# Designing an antibody Fv against a LigA-related protein

Our target was a DNA ligase LigA-related protein from Pseudomonadaceae, possibly just one domain of it. The site was a largely helical surface bordered by loops, mixing hydrophobic and charged side chains.

The target sequence: MTVPTMTINGHDIQGMPIRLLFVRYLMASFLYYQLDEASPWSDHEYDAACKRLYDEWGTFEHPHKVFADRDCLTAGSGYQIRYYPKITQSAALRWARGDT

The starting Fv: VH: EVQLVESGGGLVQPGGSLRLSCAASGFTYDEGDAHWVRQAPGKGLEWVAYINPYFDYISYADSVKGRFTISADTSKNTAYLQMNSLRAEDTAVYYCARLYDDLERPRWTYYWGQGTLVTVSS VL: DIQMTQSPSSLSASVGDRVTITCRASQSIYNSLAWYQQKPGKAPKLLIYSASKLKSGVPSRFSGSRSGTDFTLTISSLQPEDFATYYCQQHFYGEWTFGQGTKVEIK

A model of the two together, with the target as the first chain:
């Protein structure tokens, strides 16, 4: 039986697969900029995620990259993200409720 | 033409097993979450299981934990519910519901199948 | 867990009446509430999501509103085809919870 919950350390900014880091970045940005709530990432972790995603932006594909671009990562200003898909919102809310 | 088709229901004795399938067609995008919801005869709607492939999350209602397993095969655009150790109180119509999110027009909905009946009876 | 307390459990109304059904969440869910209509032998049909957003193809006589954790479905002028059971449902988490339902009978 597969483990029913995630085993990935959501705070391992440097070790997480880059595609999953992008997913967590969108989740954190939604909480912080759309809901004006704290995410499970510290400011330090958020900034580190932005830097890694900026440096590796061309190395991965994700359907939701269309809602963000590299400029969102340099300013530390995820408020420029155009839309948050429903699945991103659902994931973010569950993450924030103490999966950290 | 979006459709969800549940299958795999039937009559089974207590302690038996069934595997339900929820096949999606007409979805252009297979990263939506999926739910199983059941309705016992004459009763309301009860959520059973949830899978969010976006961040690899799965959860179950307390009444089915340890007995039911939700899974998905994204290559077939199909979600599954493996039901083991079935009890009389598991008798219900089982619906799947799946997120469709139109990324070009930021608008979402859940599509529901027509349901598949599971009867657990001696 | 988020509990949804729906009322009334049933009501009778005449064609043309204004009908209201209420639902209370046990905690804040922002606007993450949906209303469903279900007729006997059929799957639930989504009417309203995000508290007040009407699903495409749903008649404009249906509306939803929110005040804090209290949510209301309104049918402005009841039609014969609106005989059904209505459920509220929180979609804040993937672990959905439903109200117990409201059976609307036309008299």
């Amino acid at each position: 039986m597969t483990v029913p919950t995630m085993t990935i350390n959501g705070h391992d900014i440097q070790g997480m697969p880059i595609r999953l880091l992008f997913v967590r970045y969108l989740m954190a940005s939604f909480l912080y900029y759309q809901l004006d709530e704290a995410s499970p990432w510290s400011d330090h972790e958020y900034d580190a995620a932005c830097k890694r995603l900026y440096d590796e932006w061309g190395t991965f594909e994700h359907p939701h990259k269309v809602f963000a671009d590299r400029d969102c990562l340099t300013a530390g200003s995820g408020y420029q993200i155009r839309y948050y898909p429903k699945i991103t919102q659902s994931a973010a809310l569950r993450w924030a409720r103490g999966d950290t | 033409e979006v459709q969800l088709v549940e299958s795999g229901g039937g009559l089974v004795q207590p302690g038996g097993s069934l595997r339900l399938s929820c096949a999606a067609s007409g979805f252009t995008y297979d990263e939506g979450d999926a739910h199983w919801v059941r309705q016992a005869p004459g009763k309301g709607l009860e959520w059973v299981a949830y899978i969010n492939p976006y961040f690899d999350y799965i959860s179950y209602a307390d009444s089915v934990k340890g007995r039911f397993t939700i899974s998905a095969d994204t290559s077939k655009n199909t979600a599954y519910l493996q039901m083991n150790s079935l009890r009389a109180e598991d008798t219900a119509v089982y619906y799947c519901a799946r997120l469709y999110d139109d990324l070009e027009r930021p608008r979402w909905t859940y599509y529901w199948g027509q349901g598949t009946l599971v009867t657990v009876s001696s | 867990d988020i509990q949804m307390t729906q009322s009334p459990s049933s009501l009778s109304a005449s064609v043309g009446d204004r009908v209201t059904i209420t639902c209370r969440a046990s905690q804040s869910i922002y606007n993450s509430l949906a209303w469903y209509q279900q007729k006997p032998g059929k799957a639930p049909k989504l009417l309203i999501y995000s508290a007040s957003k009407l699903k495409s193809g749903v008649p404009s006589r249906f509306s939803g509103s929110r005040s804090g954790t209290d949510f209301t479905l309104t049918i402005s002028s009841l039609q014969p085809e609106d005989f059904a059971t209505y459920y509220c449902q929180q979609h804040f988490y993937g672990e959905w919870t439903f109200g117990q339902g409201t059976k609307v009978e036309i008299k």

All the structures and binding effects here came from computation, not measurement. Numbering runs sequentially along each chain rather than following an antibody scheme. Binder residues are marked VH or VL, and unmarked residues are the target's. Each trial was built on the baseline, the best design up to that point.

## Trial 1: CDR-H1 and CDR-H2

Relative to the baseline, VH Tyr29Asp + Glu31Asp + Tyr57Asp made the Fv a far poorer predicted binder. Originally, VH Tyr29 lay against Pro63 and His64, VH Glu31 formed a salt bridge with Arg19, and VH Tyr57 hydrogen-bonded to Arg94. The variant could not be placed reliably. Short aspartates may have lacked the reach and surface for those jobs.

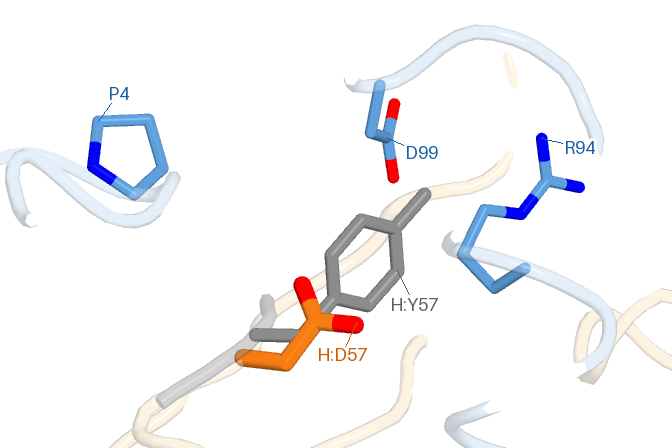
VH Tyr57Asp laid onto the earlier pose near Pro4, Arg94 and Asp99, with the old side chain gray, the new one orange and target residues blue. These views use one predicted model apiece and draw its polar contacts as dashes; the description keeps to bonds found in a majority of the models.

## Trial 2: CDR-H2 and CDR-H3

VH Asp56Ile + Arg107Thr + Trp108Tyr produced tighter predicted binding, and became the baseline. VH position 56 traded Met6 for Val3, a natural hydrophobic partner for isoleucine. VH Thr107 made a backbone hydrogen bond to Tyr83, where arginine had no lasting contact, and VH Tyr108 kept a ring against Lys86. No swap could be credited alone.

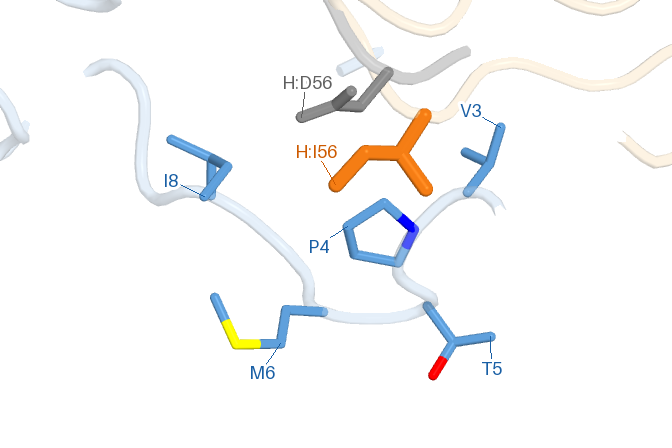
VH Asp56Ile beside Val3, Pro4, Thr5, Met6 and Ile8.

## Trial 3: CDR-H1 and CDR-H3

VH Glu31Leu + Leu103Phe seemed to diminish predicted affinity. VH Glu31 had rested against Pro63, but leucine found no stable partner. VH Phe103 kept Pro63 and Phe67 while exchanging Val66 for His64. The larger ring apparently offered too little to offset the lost contact.

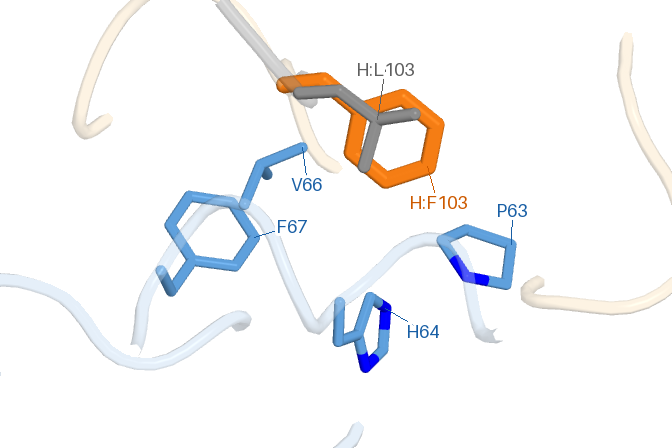
VH Leu103Phe with Pro63, His64, Val66 and Phe67.

## Trial 4: CDR-H2, CDR-H3 and CDR-L1

VH Asn52Ser + Tyr57His + Pro106Leu + VL Ser32Asn made a better predicted binder, and all four were carried forward. VH Leu106 reached Phe67 as well as Tyr83, and added a backbone hydrogen bond to Tyr83. VL Asn32 preserved the hydrogen bond to Lys86. Meanwhile, VH Ser52 drew back from Ile87, and VH His57 kept Asp99 but let go of Arg94 and Arg97. Leucine's fuller coverage of the aromatic patch was a plausible source of the gain.

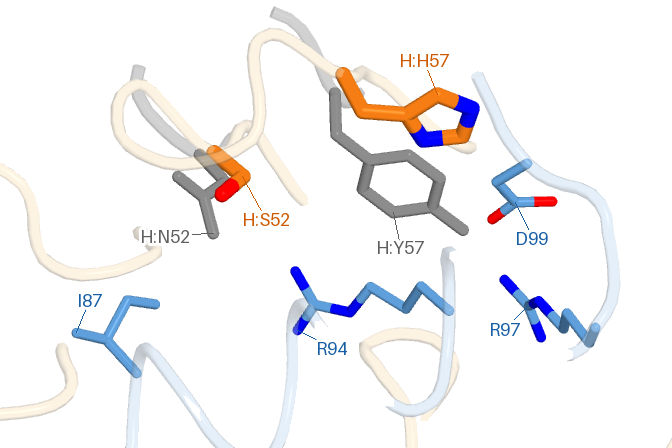
VH Tyr57His + Asn52Ser among Ile87, Arg94, Arg97 and Asp99.

## Trial 5: CDR-H1, CDR-H2 and CDR-H3

VH Gly32Ala + Pro53Ile + Tyr108Asp produced much looser binding in the model. VH Ala32 only grazed Ile87, as glycine had, and VH Ile53 loosened proline's contact with Val3. VH Asp108 still touched Lys86 but formed no salt bridge. Losing the ring, or reshaping the loops by replacing glycine and proline, could have been responsible.

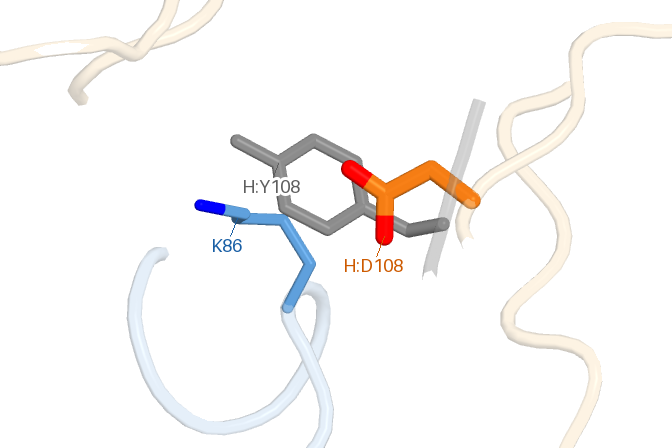
VH Tyr108Asp next to Lys86.

## Trial 6: CDR-H1, CDR-H3 and CDR-L3

VH Gly32Arg + Asp101Asn + VL Tyr93Ser sharply diminished predicted affinity. No dependable pose emerged. VH Asp101 had hydrogen-bonded to the backbone of Lys86 and Ile87, a job well suited to a carboxylate. VL Tyr93 had covered Leu93, Arg94 and Arg97, too much for serine to span. Arginine may also have crowded the space beside Ile87.

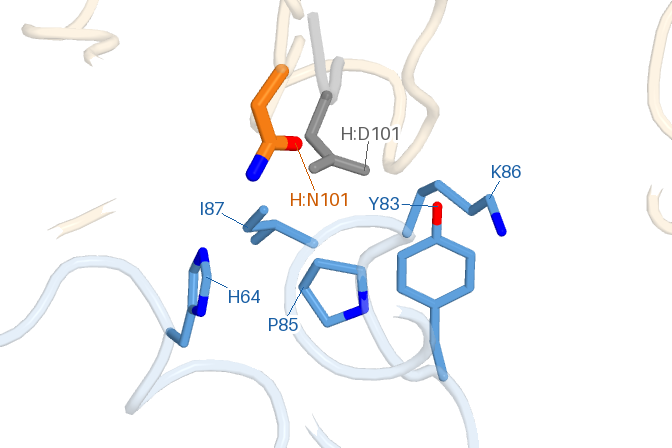
VH Asp101Asn laid onto the earlier pose near Pro85, Lys86 and Ile87.

## Trial 7: CDR-H2 and CDR-H3

VH Tyr54Leu + Leu103Ser + Tyr108Gln made a far weaker predicted binder. VH Tyr54 had nestled among Val23, His64, Ile87 and Ala91 and hydrogen-bonded to Thr88. VH Leu103 had covered Pro63, His64, Phe67 and Pro85, and VH Tyr108 had flanked Lys86. The model found no convincing complex, probably because so much packing surface disappeared together.

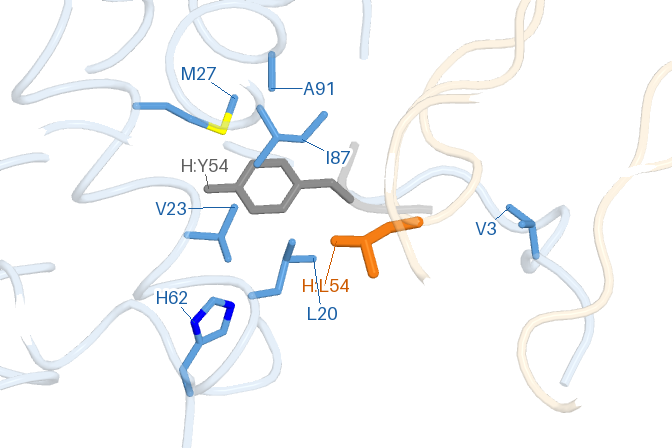
VH Tyr54Leu laid onto the earlier pose near Val23, Met27, Ile87 and Ala91.

## Trial 8: CDR-H1, CDR-H3 and CDR-L1

VH Tyr29Phe + Leu99Val + Tyr108Phe + VL Asn32Arg produced much looser predicted binding. VH Phe29 lost Pro63, and the shorter VH Val99 kept Lys86 but lost Ile87. VH Phe108 stayed against Lys86. VL Arg32 abandoned its hydrogen bond to that lysine for Phe30 and Gln89, perhaps repelled by the like charge. The salt bridge from VH Glu31 to Arg19 also vanished.

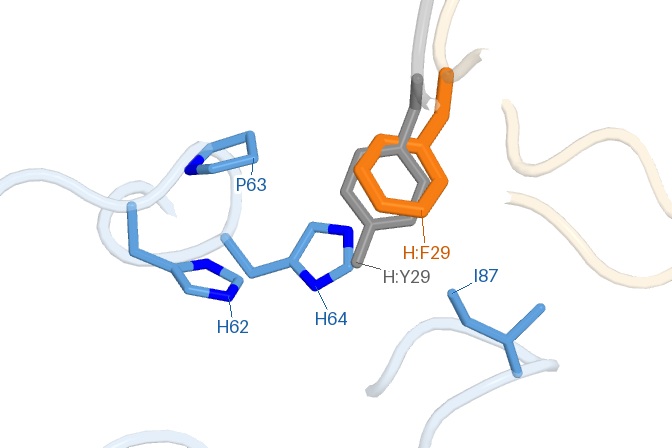
VH Tyr29Phe near His62, Pro63, His64 and Ile87.

## Trial 9: CDR-H3 and CDR-L3

VH Leu99Arg + VL His91Asp seemed to lower predicted affinity. VL Asp91 kept histidine's contacts with Lys86 and added a salt bridge. VH Arg99 still lay against Lys86 and Ile87, but a positive charge between a lysine and a hydrophobic side chain may have cost more than the bridge returned.

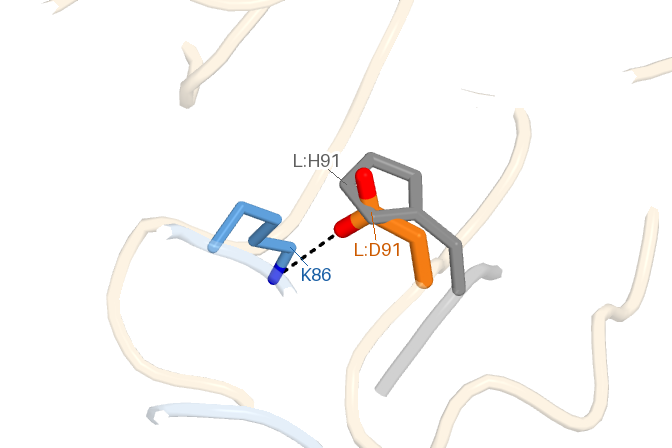
VL His91Asp beside Lys86.

## Trial 10: CDR-H1, CDR-H3 and CDR-L3

VH Tyr29His + Asp101Tyr + Leu106Ile + VL Phe92Val made a much poorer predicted binder, with no trustworthy pose. The swaps altered residues that had met Pro63, Lys86, Tyr83 and Leu93, respectively. Replacing the carboxylate of VH Asp101 was again a suspect, though it was never tested alone.

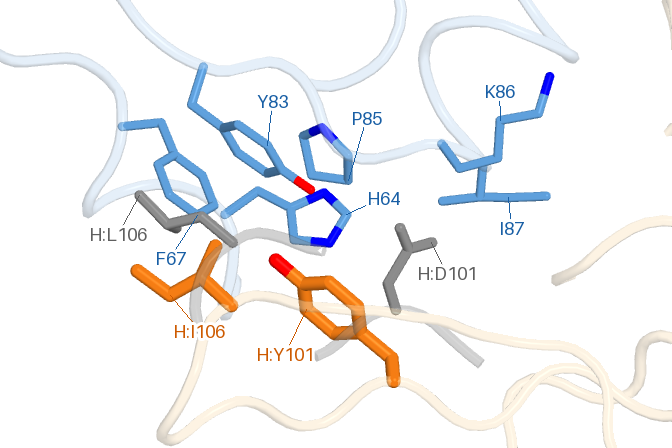
VH Asp101Tyr + Leu106Ile laid onto the earlier pose near Phe67, Tyr83, Lys86 and Ile87.

## Trial 11: CDR-H2 and CDR-L3

VH Ile51Ser + VL Gly94Pro produced far looser computed binding. Serine lost isoleucine's hydrophobic contact with Val3. Proline pressed against Arg94, which glycine had only brushed, but the pose shifted and VH Tyr54 lost Val23. Both swaps may have disturbed loop shape.

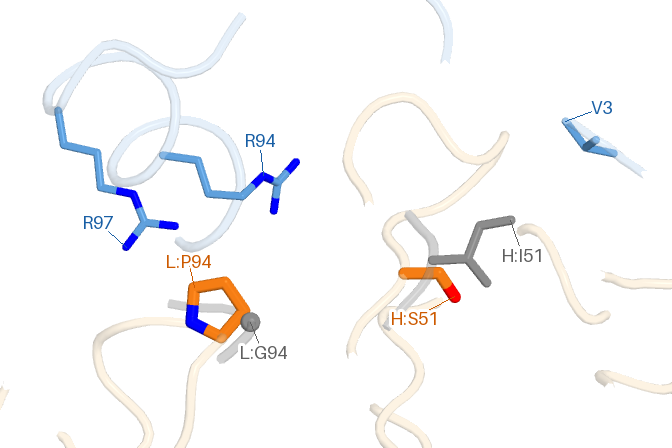
VL Gly94Pro + VH Ile51Ser with Val3, Arg94 and Arg97.

## Trial 12: CDR-L3

VL His91Asp + Phe92Ile seemed to enhance predicted affinity, and the pair joined the baseline. VL Asp91 again added a salt bridge to Lys86, while VL Ile92 preserved the hydrophobic contact with Leu93. Elsewhere, VH Ser52 gained a hydrogen bond to Arg94, and VH Tyr54 lost its bond to Thr88. This pointed to VH Arg99 as the liability in trial 9, although the isoleucine may have helped here.

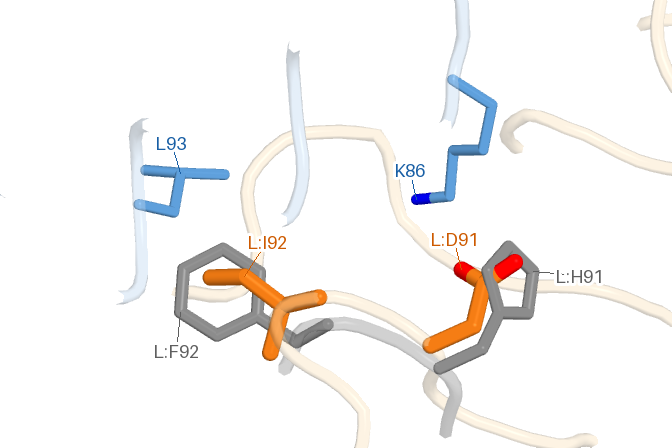
VL His91Asp + Phe92Ile with Lys86 and Leu93.

## Trial 13: CDR-H2, CDR-H3 and CDR-L3

VH His57Tyr + Leu99Ile + VL Ile92Arg made a far poorer predicted binder. VH Tyr57 kept Arg94 and reached Trp95, but gave up histidine's hydrogen bond to Asp99. The other two residues kept their partners, yet the pose shifted, and VH Tyr50 and Ser52 lost contacts with Arg94. Tyrosine had served in earlier baselines, so the contacts did not fully explain the drop.

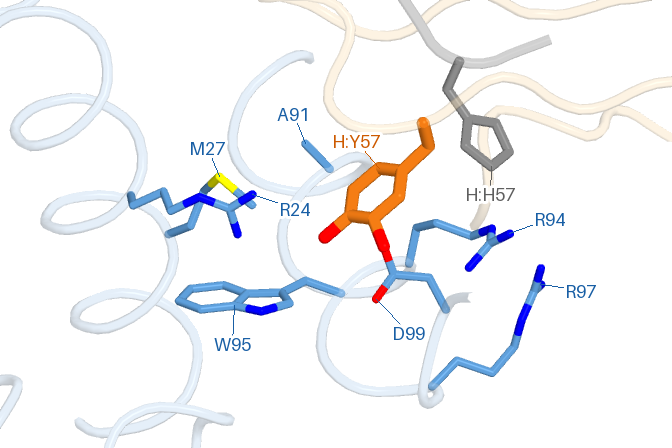
VH His57Tyr near Arg94, Trp95, Arg97 and Asp99.

## Trial 14: CDR-H1, CDR-H2 and CDR-L3

VH Gly32Ser + Asp33Glu + Pro53Arg + VL Ile92Arg produced looser predicted binding. VH Glu33 moved closer to Ile87, but VH Ser32 and Arg53 lost touch with it. VL Arg92 kept Leu93 and formed a salt bridge with Glu37, while VL Tyr30 lost its hydrogen bond to that glutamate. The new bridge may merely have displaced an existing interaction.

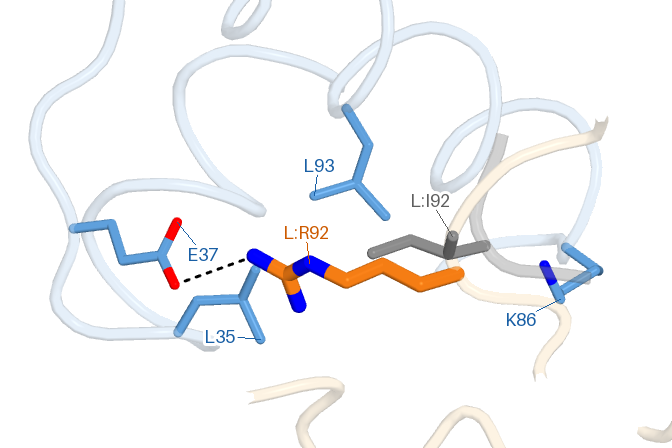
VL Ile92Arg among Leu35, Glu37, Lys86 and Leu93.

## Trial 15: CDR-L3

VL Asp91Asn + Tyr93Asp seemed to weaken predicted affinity. VL Asn91 reduced the salt bridge with Lys86 to a neutral hydrogen bond. VL Asp93 formed a salt bridge with Arg97 but lost tyrosine's contact with Leu93. The new charge pair apparently could not repay those losses.

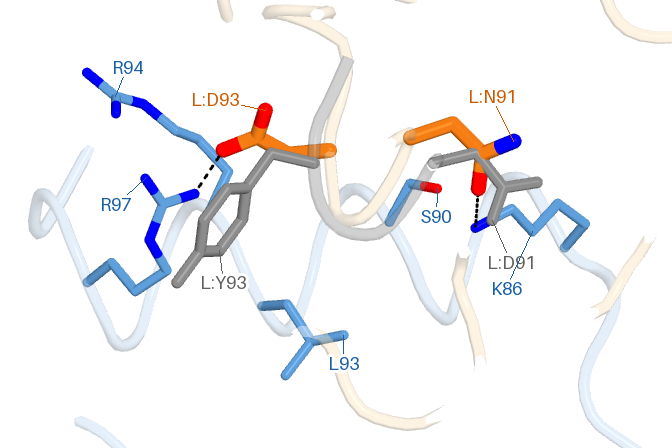
VL Tyr93Asp + Asp91Asn with Lys86, Leu93, Arg94 and Arg97.

## What this target wants

The best design came from trial 12, and was predicted to bind far better than the start. It carried VH Asn52Ser + Asp56Ile + Tyr57His + Pro106Leu + Arg107Thr + Trp108Tyr and VL Ser32Asn + His91Asp + Phe92Ile.

Its sequence: VH: EVQLVESGGGLVQPGGSLRLSCAASGFTYDEGDAHWVRQAPGKGLEWVAYISPYFIHISYADSVKGRFTISADTSKNTAYLQMNSLRAEDTAVYYCARLYDDLERLTYTYYWGQGTLVTVSS VL: DIQMTQSPSSLSASVGDRVTITCRASQSIYNNLAWYQQKPGKAPKLLIYSASKLKSGVPSRFSGSRSGTDFTLTISSLQPEDFATYYCQQDIYGEWTFGQGTKVEIK

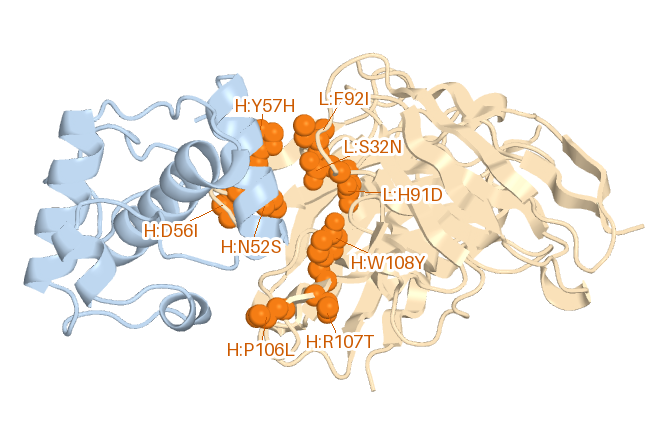
The final complex, with the target pale blue, the binder pale orange and side chains that differ from the start as orange spheres.

The predictions favored surrounding Lys86 with complementary partners: VL Asp91 for its charge, VL Asn32 for a hydrogen bond, VH Tyr108 alongside it and VH Asp101 on its backbone.

They also favored hydrophobic cover, with leucines at VH 99, 103 and 106 over Ile87, Pro63, Phe67 and Tyr83, and the rings of VH Tyr54 and Phe55 against Val23. VL Ile92 and Tyr93 covered Leu93. At the polar edge, VH Tyr50 and Ser52 held Arg94, VH His57 held Asp99, VL Tyr30 held Glu37 and VL Glu95 paired with Arg97.

The predictions disfavored designs that put arginine near Lys86, traded contacting tyrosines for small polar residues, or replaced VH Asp101, VH Gly32, VH Pro53 or VL Gly94. Because swaps always came in groups, these were patterns rather than verdicts on single residues.